User: The target is a glycosyltransferase from Roseobacteraceae, possibly one domain of it.

Target sequence: MTVPTVHTFYQSNIPSRMVEAQAQVFDHLGIPLKQWKDDKAQHCDWINTVMRDDSLGDLAVIADIDAFPLSRAGFDRLVAQAETGAVAGLAQVANHKDPTRIYAAPMFLAVKREVYSALGSPSMCRTKTGDVAQILTDRAEEAGVEVALTYPKFAILPRWPLAGYGVYGIGSFYGENDFFHLFEARRTQTQELFYAVAEGVISGQHNWQRYLEIMEQAPPPPKKKFLGLFR

Starting minibinder: MENQNYTKEELKVRIASVQKLLDAVEKEAPDDKEIRQEIQVMKAQAKQMADQDLEFMRFNYRQLERMLRELLAALR

Backbone model:
Amino acid sequence: MTVPTVHTFYQSNIPSRMVEAQAQVFDHLGIPLKQWKDDKAQHCDWINTVMRDDSLGDLAVIADIDAFPLSRAGFDRLVAQAETGAVAGLAQVANHKDPTRIYAAPMFLAVKREVYSALGSPSMCRTKTGDVAQILTDRAEEAGVEVALTYPKFAILPRWPLAGYGVYGIGSFYGENDFFHLFEARRTQTQELFYAVAEGVISGQHNWQRYLEIMEQAPPPPKKKFLGLFR
Amino acid sequence: MENQNYTKEELKVRIASVQKLLDAVEKEAPDDKEIRQEIQVMKAQAKQMADQDLEFMRFNYRQLERMLRELLAALR
């Protein structure tokens, strides 16, 4: 069995060190990765391009530039779910659209292109009621296609509720050592968390204390600095 | 030191106390979307801890306690 290539997208606003760290993790785990740089494309239009390009193989696998597997076994589990015909991905909600609606997020998502086509090849761009890629979950549920979700188990700096299934945050650890995703990648301290977790995967040993300390030493988010926000 | 040596039973008692405090704070909190979301995050976080191994419960409780302190300071 060939290992599917993971496709990811970034623009010039992403530090080169983050791009390199993601690639090092994938290389360490033996997972082929193609990192697409395109300052002119919108992220969701890039997703549509990858989903609709049959020359890229039978299984479409996409990830955010700030995500990576924590283990080869975790990646293989997500791929195996997609190979059964499921829409497989990391669980998320669009908190400012519908906080009760969980979907398979493009942070790390796998689906057979034949399943995507059977669901009408929908544009993966956000809609009035849904965030990027949410339409695929909506179509799958309407058609009775399984949606296989990997849930967050632990978060560094918890930030958002996940519709009764826990929390996710700035650094989120999914499944049983399956995937990591970072929010707010433009901030220096979150970039340092990304590098530290990548080192943990490559070395085979996570330093949870260091991960917590990196985020504890950061200044609070600007919204939480202002007592005036409450008066 | 506070949460490094807590047993799972000690953490359960402390988490239950935080949940009661969050319920009381929620009743008196301003009608501010970010404050109310922060309270809901902490409530969901406390609930999630029941399914974590002790090591992760300790790490997560450390974060919960800090978040609670920051919330209470911001409301004073």
């Amino acid at each position: 069995m060939t290992v599917p290539t993971v496709h990811t997208f970034y623009q010039s606003n992403i530090p080169s060190r983050m791009v390199e760290a993601q690639a090092q993790v994938f290389d360490h785990l033996g997972i082929p990765l193609k990192q697409w740089k395109d300052d002119k494309a919108q992220h969701c239009d890039w997703i549509n391009t990858v989903m609709r390009d049959d020359s890229l193989g039978d299984l479409a696998v996409i990830a955010d530039i700030d995500a990576f597997p924590l283990s080869r076994a975790g990646f293989d589990r997500l791929v195996a779910q997609a190979e059964t015909g499921a829409v497989a991905g990391l669980a998320q909600v669009a908190n400012h659209k519908d906080p009760t609606r969980i979907y398979a997020a493009p942070m790390f998502l796998a689906v057979k292109r034949e399943v995507y086509s059977a669901l009408g090849s929908p544009s993966m761009c956000r809609t009035k009621t849904g965030d990027v890629a949410q339409i695929l979950t909506d179509r799958a549920e309407e058609a009775g296609v399984e949606v296989a979700l990997t849930y967050p188990k632990f978060a560094i700096l918890p930030r958002w509720p996940l519709a009764g299934y826990g929390v996710y945050g700035i650094g989120s650890f999914y499944g049983e050592n399956d995937f990591f995703h970072l929010f707010e990648a433009r901030r220096t301290q979150t970039q340092e968390l990304f590098y530290a977790v990548a080192e943990g995967v490559i070395s085979g040993q996570h330093n949870w204390q260091r991960y917590l300390e990196i985020m504890e030493q950061a200044p609070p988010p600007p919204k939480k600095k202002f007592l005036g926000l409450f008066r | 030191m506070e949460n490094q040596n807590y047993t799972k039973e000690e953490l359960k008692v402390r988490i239950a106390s935080v949940q009661k405090l969050l319920d009381a704070v929620e009743k008196e909190a301003p009608d501010d979307k970010e404050i109310r979301q922060e309270i809901q995050v902490m409530k969901a976080q406390a609930k999630q801890m029941a399914d974590q191994d002790l090591e992760f419960m300790r790490f997560n409780y450390r974060q919960l306690e800090r978040m609670l302190r920051e919330l209470l300071a911001a409301l004073r």

Every structure and effect on binding here comes from computation rather than experiment.

Round 1 is Q48A/N60S/Q63Y. Binder Q48 hydrogen-bonds to the target's P152 backbone and touches its G166, while N60 rests on target F154. Q63 bonds to the backbone of target A155 and L157 and touches L212. Quick sanity check: predicted gain, loss, or wash?

Advisor: A large predicted loss, with no reliable placement of the binder. Losing amides that bond to the target's backbone may matter, but no single substitution can be blamed. The starting design stays the parent.

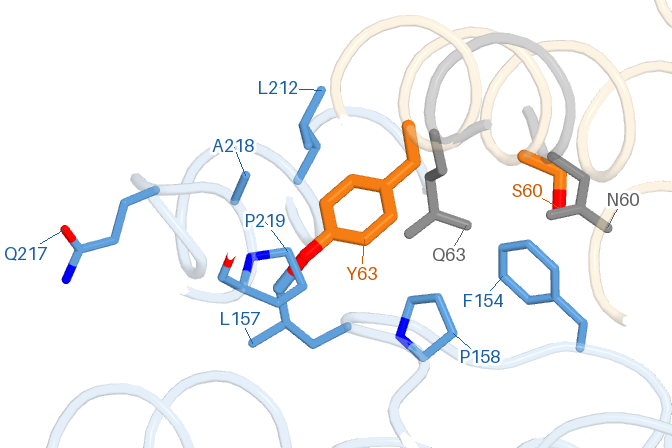
Q63Y and N60S near target F154, L157, P158 and L212, with old side chains gray, new ones orange and target residues blue. Throughout, dashed lines are the polar contacts of just the one model drawn; only those that persist from model to model count as bonds in the text.

User: Round 2 is N3H, at a loop residue with no stable target contact. Is this variant predicted to be the better binder?

Advisor: No, predicted comparable. Histidine also stays clear of the target, which probably explains it. The parent stays.

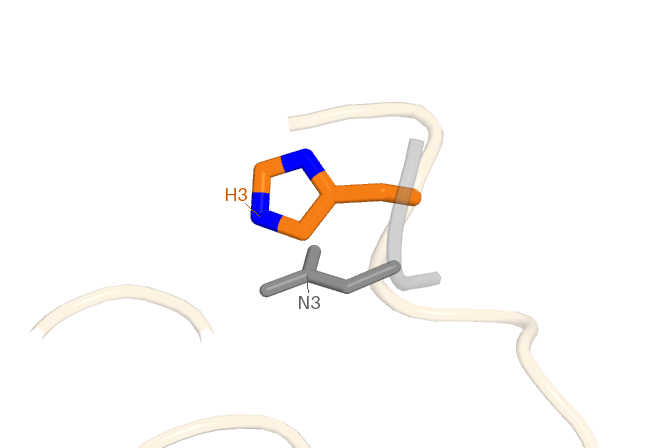
N3H, with no target residue near enough to draw.

User: Round 3 is V41Y/F59Y/Q63N. V41, in helix 2, sits against target P158, R159 and W160. F59, in helix 3, meets target F154, W208 and L212, and Q63 has its backbone bonds. Indicate whether this raises, lowers, or preserves predicted binding.

Advisor: Lowers it sharply, leaving no dependable complex. Bulk at 41, a hydroxyl amid nonpolar groups at 59, or shorter reach at 63 could each contribute. None is kept.

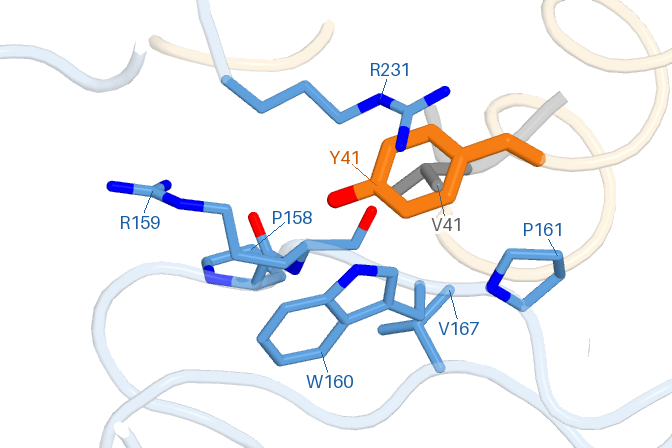
V41Y beside target P158, R159, W160 and P161.

User: Round 4 is V41Q alone, at that contact with target P158 through W160. Gain, loss, or wash in the prediction?

Advisor: A large predicted loss, and the binder finds no convincing position. Here one substitution is enough. The proline and tryptophan rings probably suit compact, nonpolar valine better than a longer polar amide. V41 stays.

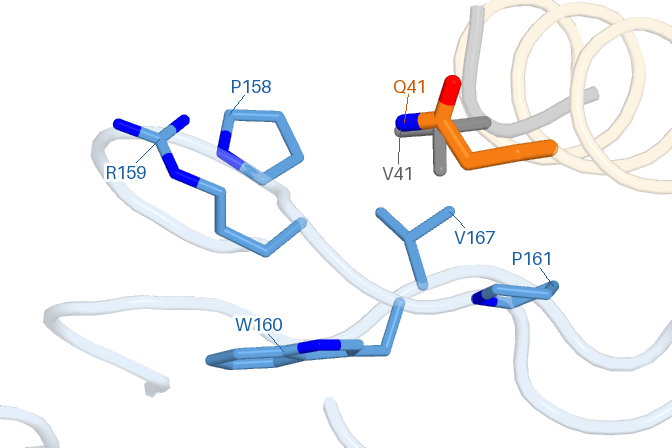
V41Q beside target P158, R159, W160 and V167.

User: Round 5 is V41L/Q45F/A74K. Besides V41's contacts, Q45 touches target P158 and V167, and A74 touches target F230. Is this predicted to bind better?

Advisor: No, predicted worse. L41 keeps valine's partners and adds target P161 and V167, F45 keeps glutamine's, and K74 has no lasting contact. The larger side chains at 41 and 45 may crowd their shared surface, though neither is isolated. The parent stands.

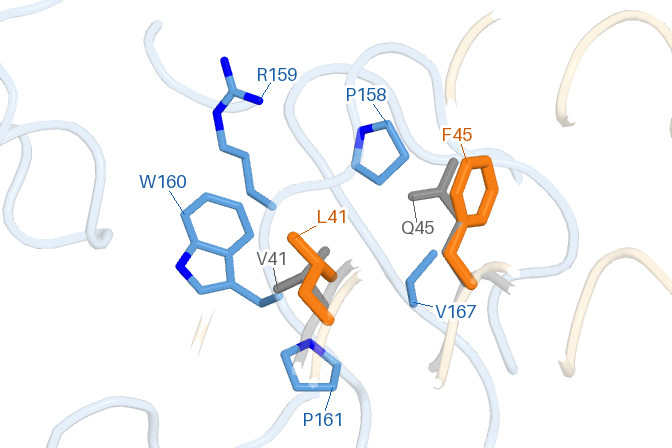
V41L and Q45F against target P158, W160, P161 and V167.

User: Round 6 is E38D, at a helix 2 residue without a consistent target partner. Does it raise, lower, or preserve predicted binding?

Advisor: Preserves it. Aspartate keeps the charge and likewise has no partner. Binder Q48 loses its touch on target G166, apparently at little cost. E38 remains.

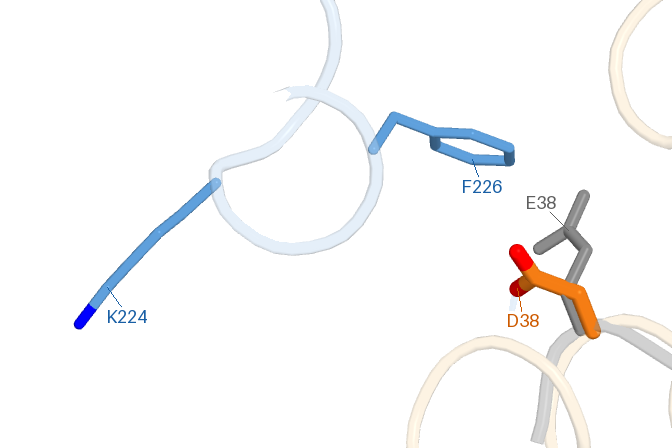
E38D near target K224 and F226.

User: Round 7 is V41R/Q48G/F56L. V41 lies on target P158 through W160, Q48 bonds to target P152, and F56 leans on target F154 and W208. Predicted gain, loss, or wash?

Advisor: A large predicted loss, with no trustworthy bound arrangement. Long, charged arginine at 41 is a plausible cause given V41Q, but the other substitutions may contribute. The parent is unchanged.

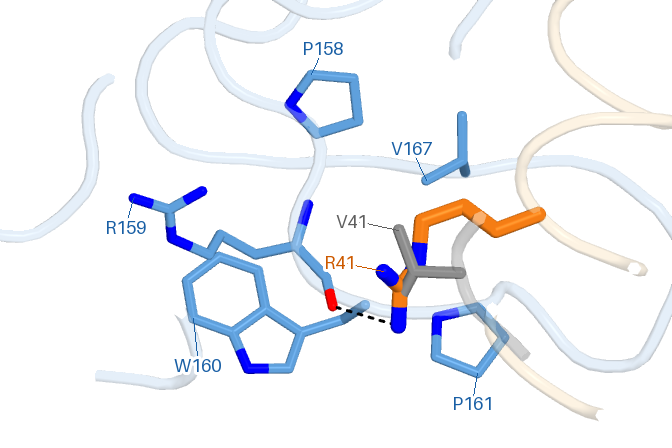
V41R beside target P158, R159 and W160.

User: Round 8 is Q48G/R62H/Q63P. Q48 and Q63 bond to the target's backbone, while R62 hydrogen-bonds to target Q209 and forms a salt bridge with its E216. Is this the better binder in the prediction?

Advisor: No, predicted comparable, with the binder repositioned. G48 only grazes target K153, H62 meets target P219, and P63 meets target L212 and Q217. Binder Q40, A44 and Q45 gain target P161, V167 and F154, respectively. Binder Q52 loses its bond to target K153, and F59 leaves target F154 and L212.

The new packing may offset the losses, so the original polar bonds appear dispensable in this arrangement. The parent stays.

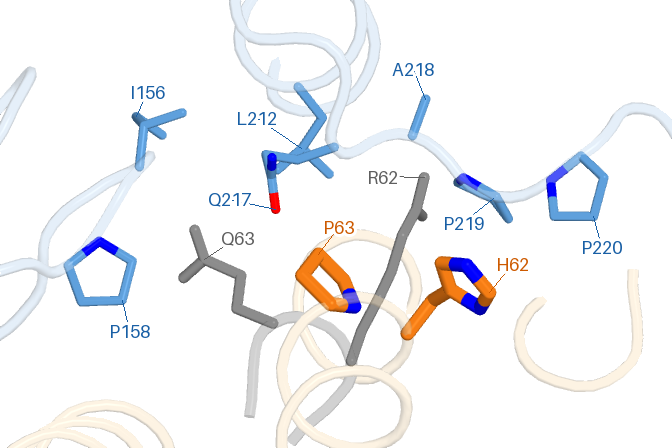
Q63P and R62H near target L212, Q217 and P219.

User: Round 9 is D32S/I35M/Q63K. Loop residue D32 brushes target L229, I35 rests on target F230, and Q63 bonds to target A155 and L157. Indicate whether predicted binding rises, falls, or holds.

Advisor: It falls steeply, and no credible complex emerges. Lysine cannot accept hydrogen bonds as glutamine can, and its charge may be hard to bury there. The other substitutions leave that uncertain, and all are dropped.

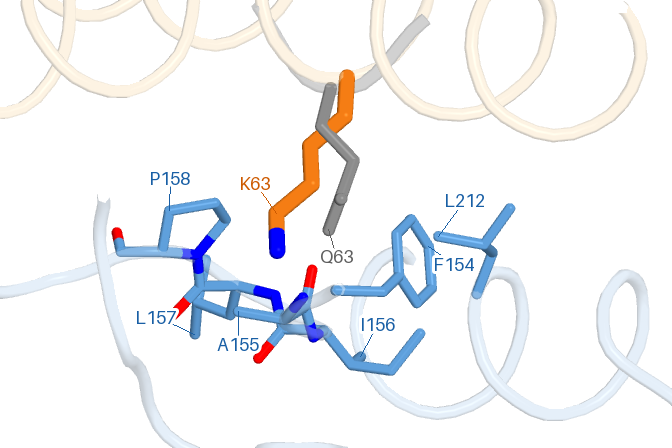
Q63K, with the variant overlaid on the parent's bound position, near target A155, L157 and L212.

User: Round 10 is E34D. E34 lies against target K223 and forms a salt bridge with it. Quick check on the prediction: gain, loss, or wash?

Advisor: A predicted wash. The shorter D34 loses the bridge and only skims target K225. Binder A74 picks up target F226, and Q48 lets go of target G166. The bridge probably contributes little, as is common for exposed ion pairs. The parent stands.

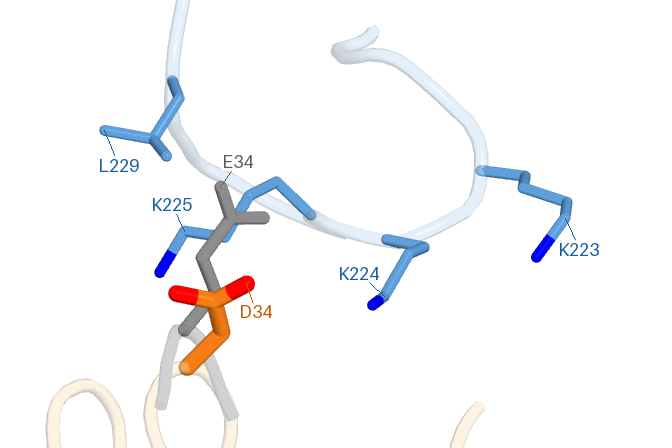
E34D near target K223 and K225.

User: Round 11 is A74F, at the helix 3 contact with target F230. Is this variant predicted to bind better?

Advisor: No, predicted comparable. F74 forms no persistent contact, suggesting that alanine's touch on the target's tail is worth little. It is not kept.

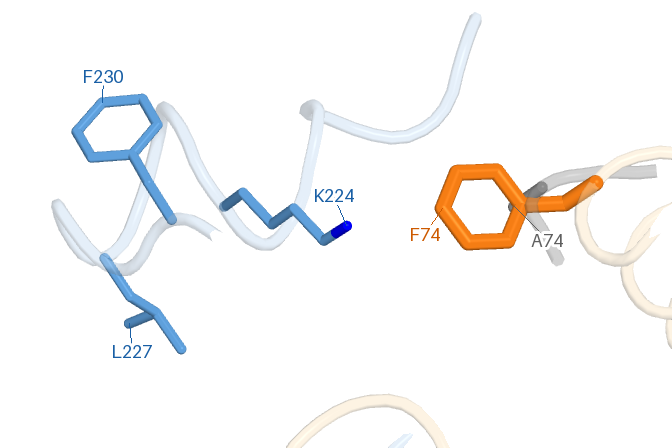
A74F near target K224, L227 and F230.

User: Round 12 is Q52N/F56Q/A74K. Loop residue Q52 bonds to the target's K153 backbone, F56 lies on target F154 and W208, and A74 touches target F230. Does this raise, lower, or preserve predicted binding?

Advisor: Raises it, making this the new parent. N52 and Q56 keep their predecessors' partners, while K74 has no regular contact. The binder shifts, so Q48 gains a bond to the target's V167 backbone and touches its K153, and E55 meets target W208. Binder R62 loses its bond to target Q209, while Q63 and R66 lose packing against target L212 and E216, respectively.

A shorter residue at 52 and a slimmer one at 56 may let the binder settle better, but no substitution earns the credit alone.

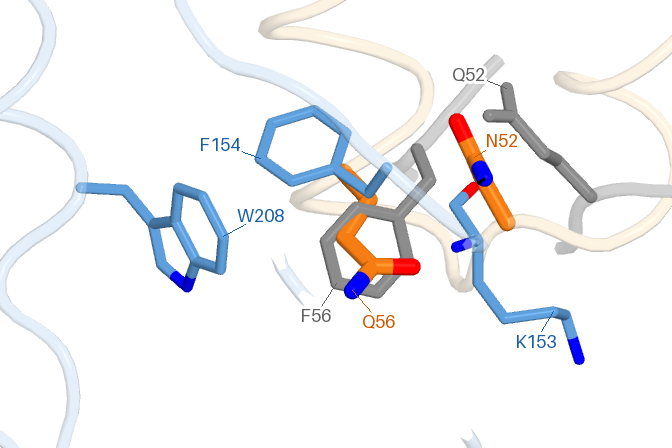
F56Q and Q52N beside target K153, F154 and W208.

User: Round 13 is N60M, on this new parent, where N60 touches target F154. Predicted gain, loss, or wash?

Advisor: A predicted loss. M60 still touches target F154, and binder Q63 and R66 regain their packing. However, Q48 loses its backbone bonds to target P152 and V167 and its contact with K153. The longer methionine may nudge the binder out of that fit. N60 stays.

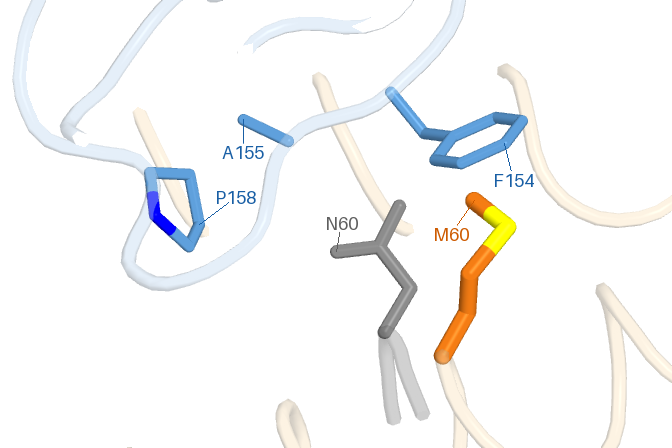
N60M near target F154, A155 and P158.

User: Round 14 is F59V. In the parent, F59 contacts target F154, I156, W208, Y211, L212 and M215. Is the variant predicted to be the better binder?

Advisor: Yes, predicted better, and it becomes the parent. V59 keeps only target F154, W208 and L212. Binder Q63 regains target L212, while E55 leaves target W208 and M67 leaves target P158. The contacts alone don't explain the gain, though a smaller nonpolar group may fit with less strain.

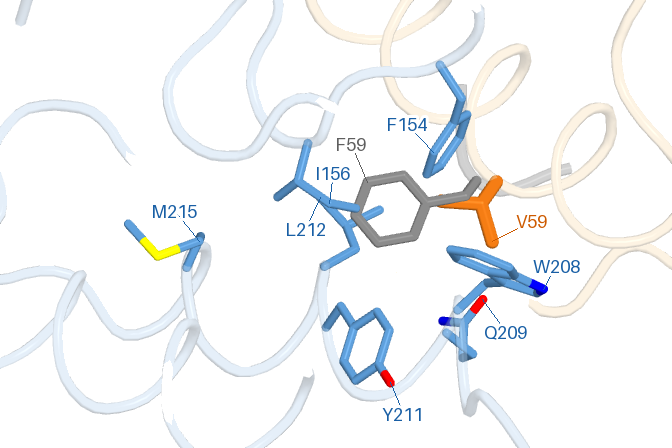
F59V among target F154, I156, W208, Y211, L212 and M215.

User: Round 15 is E34Q. In the current parent, E34 has no stable target contact. Indicate whether this raises, lowers, or preserves predicted binding.

Advisor: Preserves it. Q34 has no partner either, so the charge here seems unimportant. The parent stays.

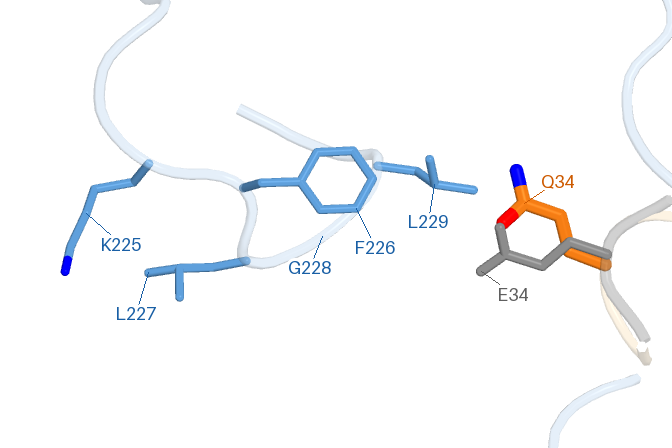
E34Q near target K225, F226 and L229.

User: Which design comes out best, and what does this target want?

Advisor: The best carries Q52N/F56Q/F59V/A74K. It is predicted to bind better than the start, with a confidently modelled interface.

Final sequence: MENQNYTKEELKVRIASVQKLLDAVEKEAPDDKEIRQEIQVMKAQAKQMADNDLEQMRVNYRQLERMLRELLAKLR

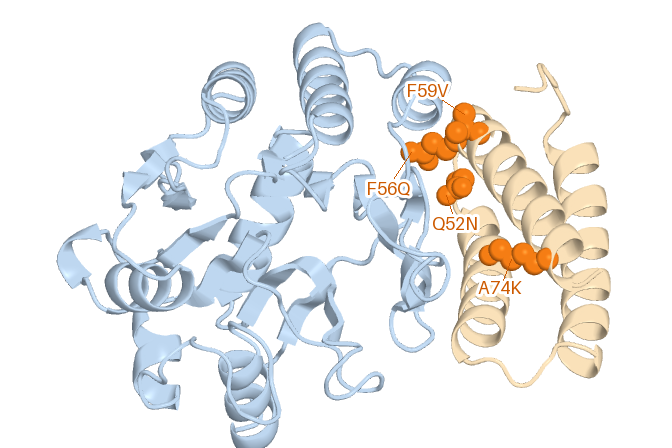
The final complex, with the target pale blue, the binder pale orange and side chains that differ from the start as orange spheres.

The predictions favor compact nonpolar side chains at two binder positions: V41 against target P158 through W160, and V59 against target F154, W208 and L212. Amides surround them. Binder Q48, N52 and Q63 bond to the target's backbone at P152 and V167, at K153, and at A155 and L157, respectively. Binder Q45 covers target P158 and V167, and Q56 and N60 lie on target F154. Binder R62 and R66 pair with target E216, although their individual value is untested.

The predictions disfavor glutamine at 41 and methionine at 60. Every other replacement of V41 also fares worse, as do tyrosine, asparagine and lysine at 63, though only in combinations. Binder positions 3, 34, 38 and 74 tolerate the single substitutions tried. Overall, the models favor a close fit at the central site over added bulk or contacts with the target's tail.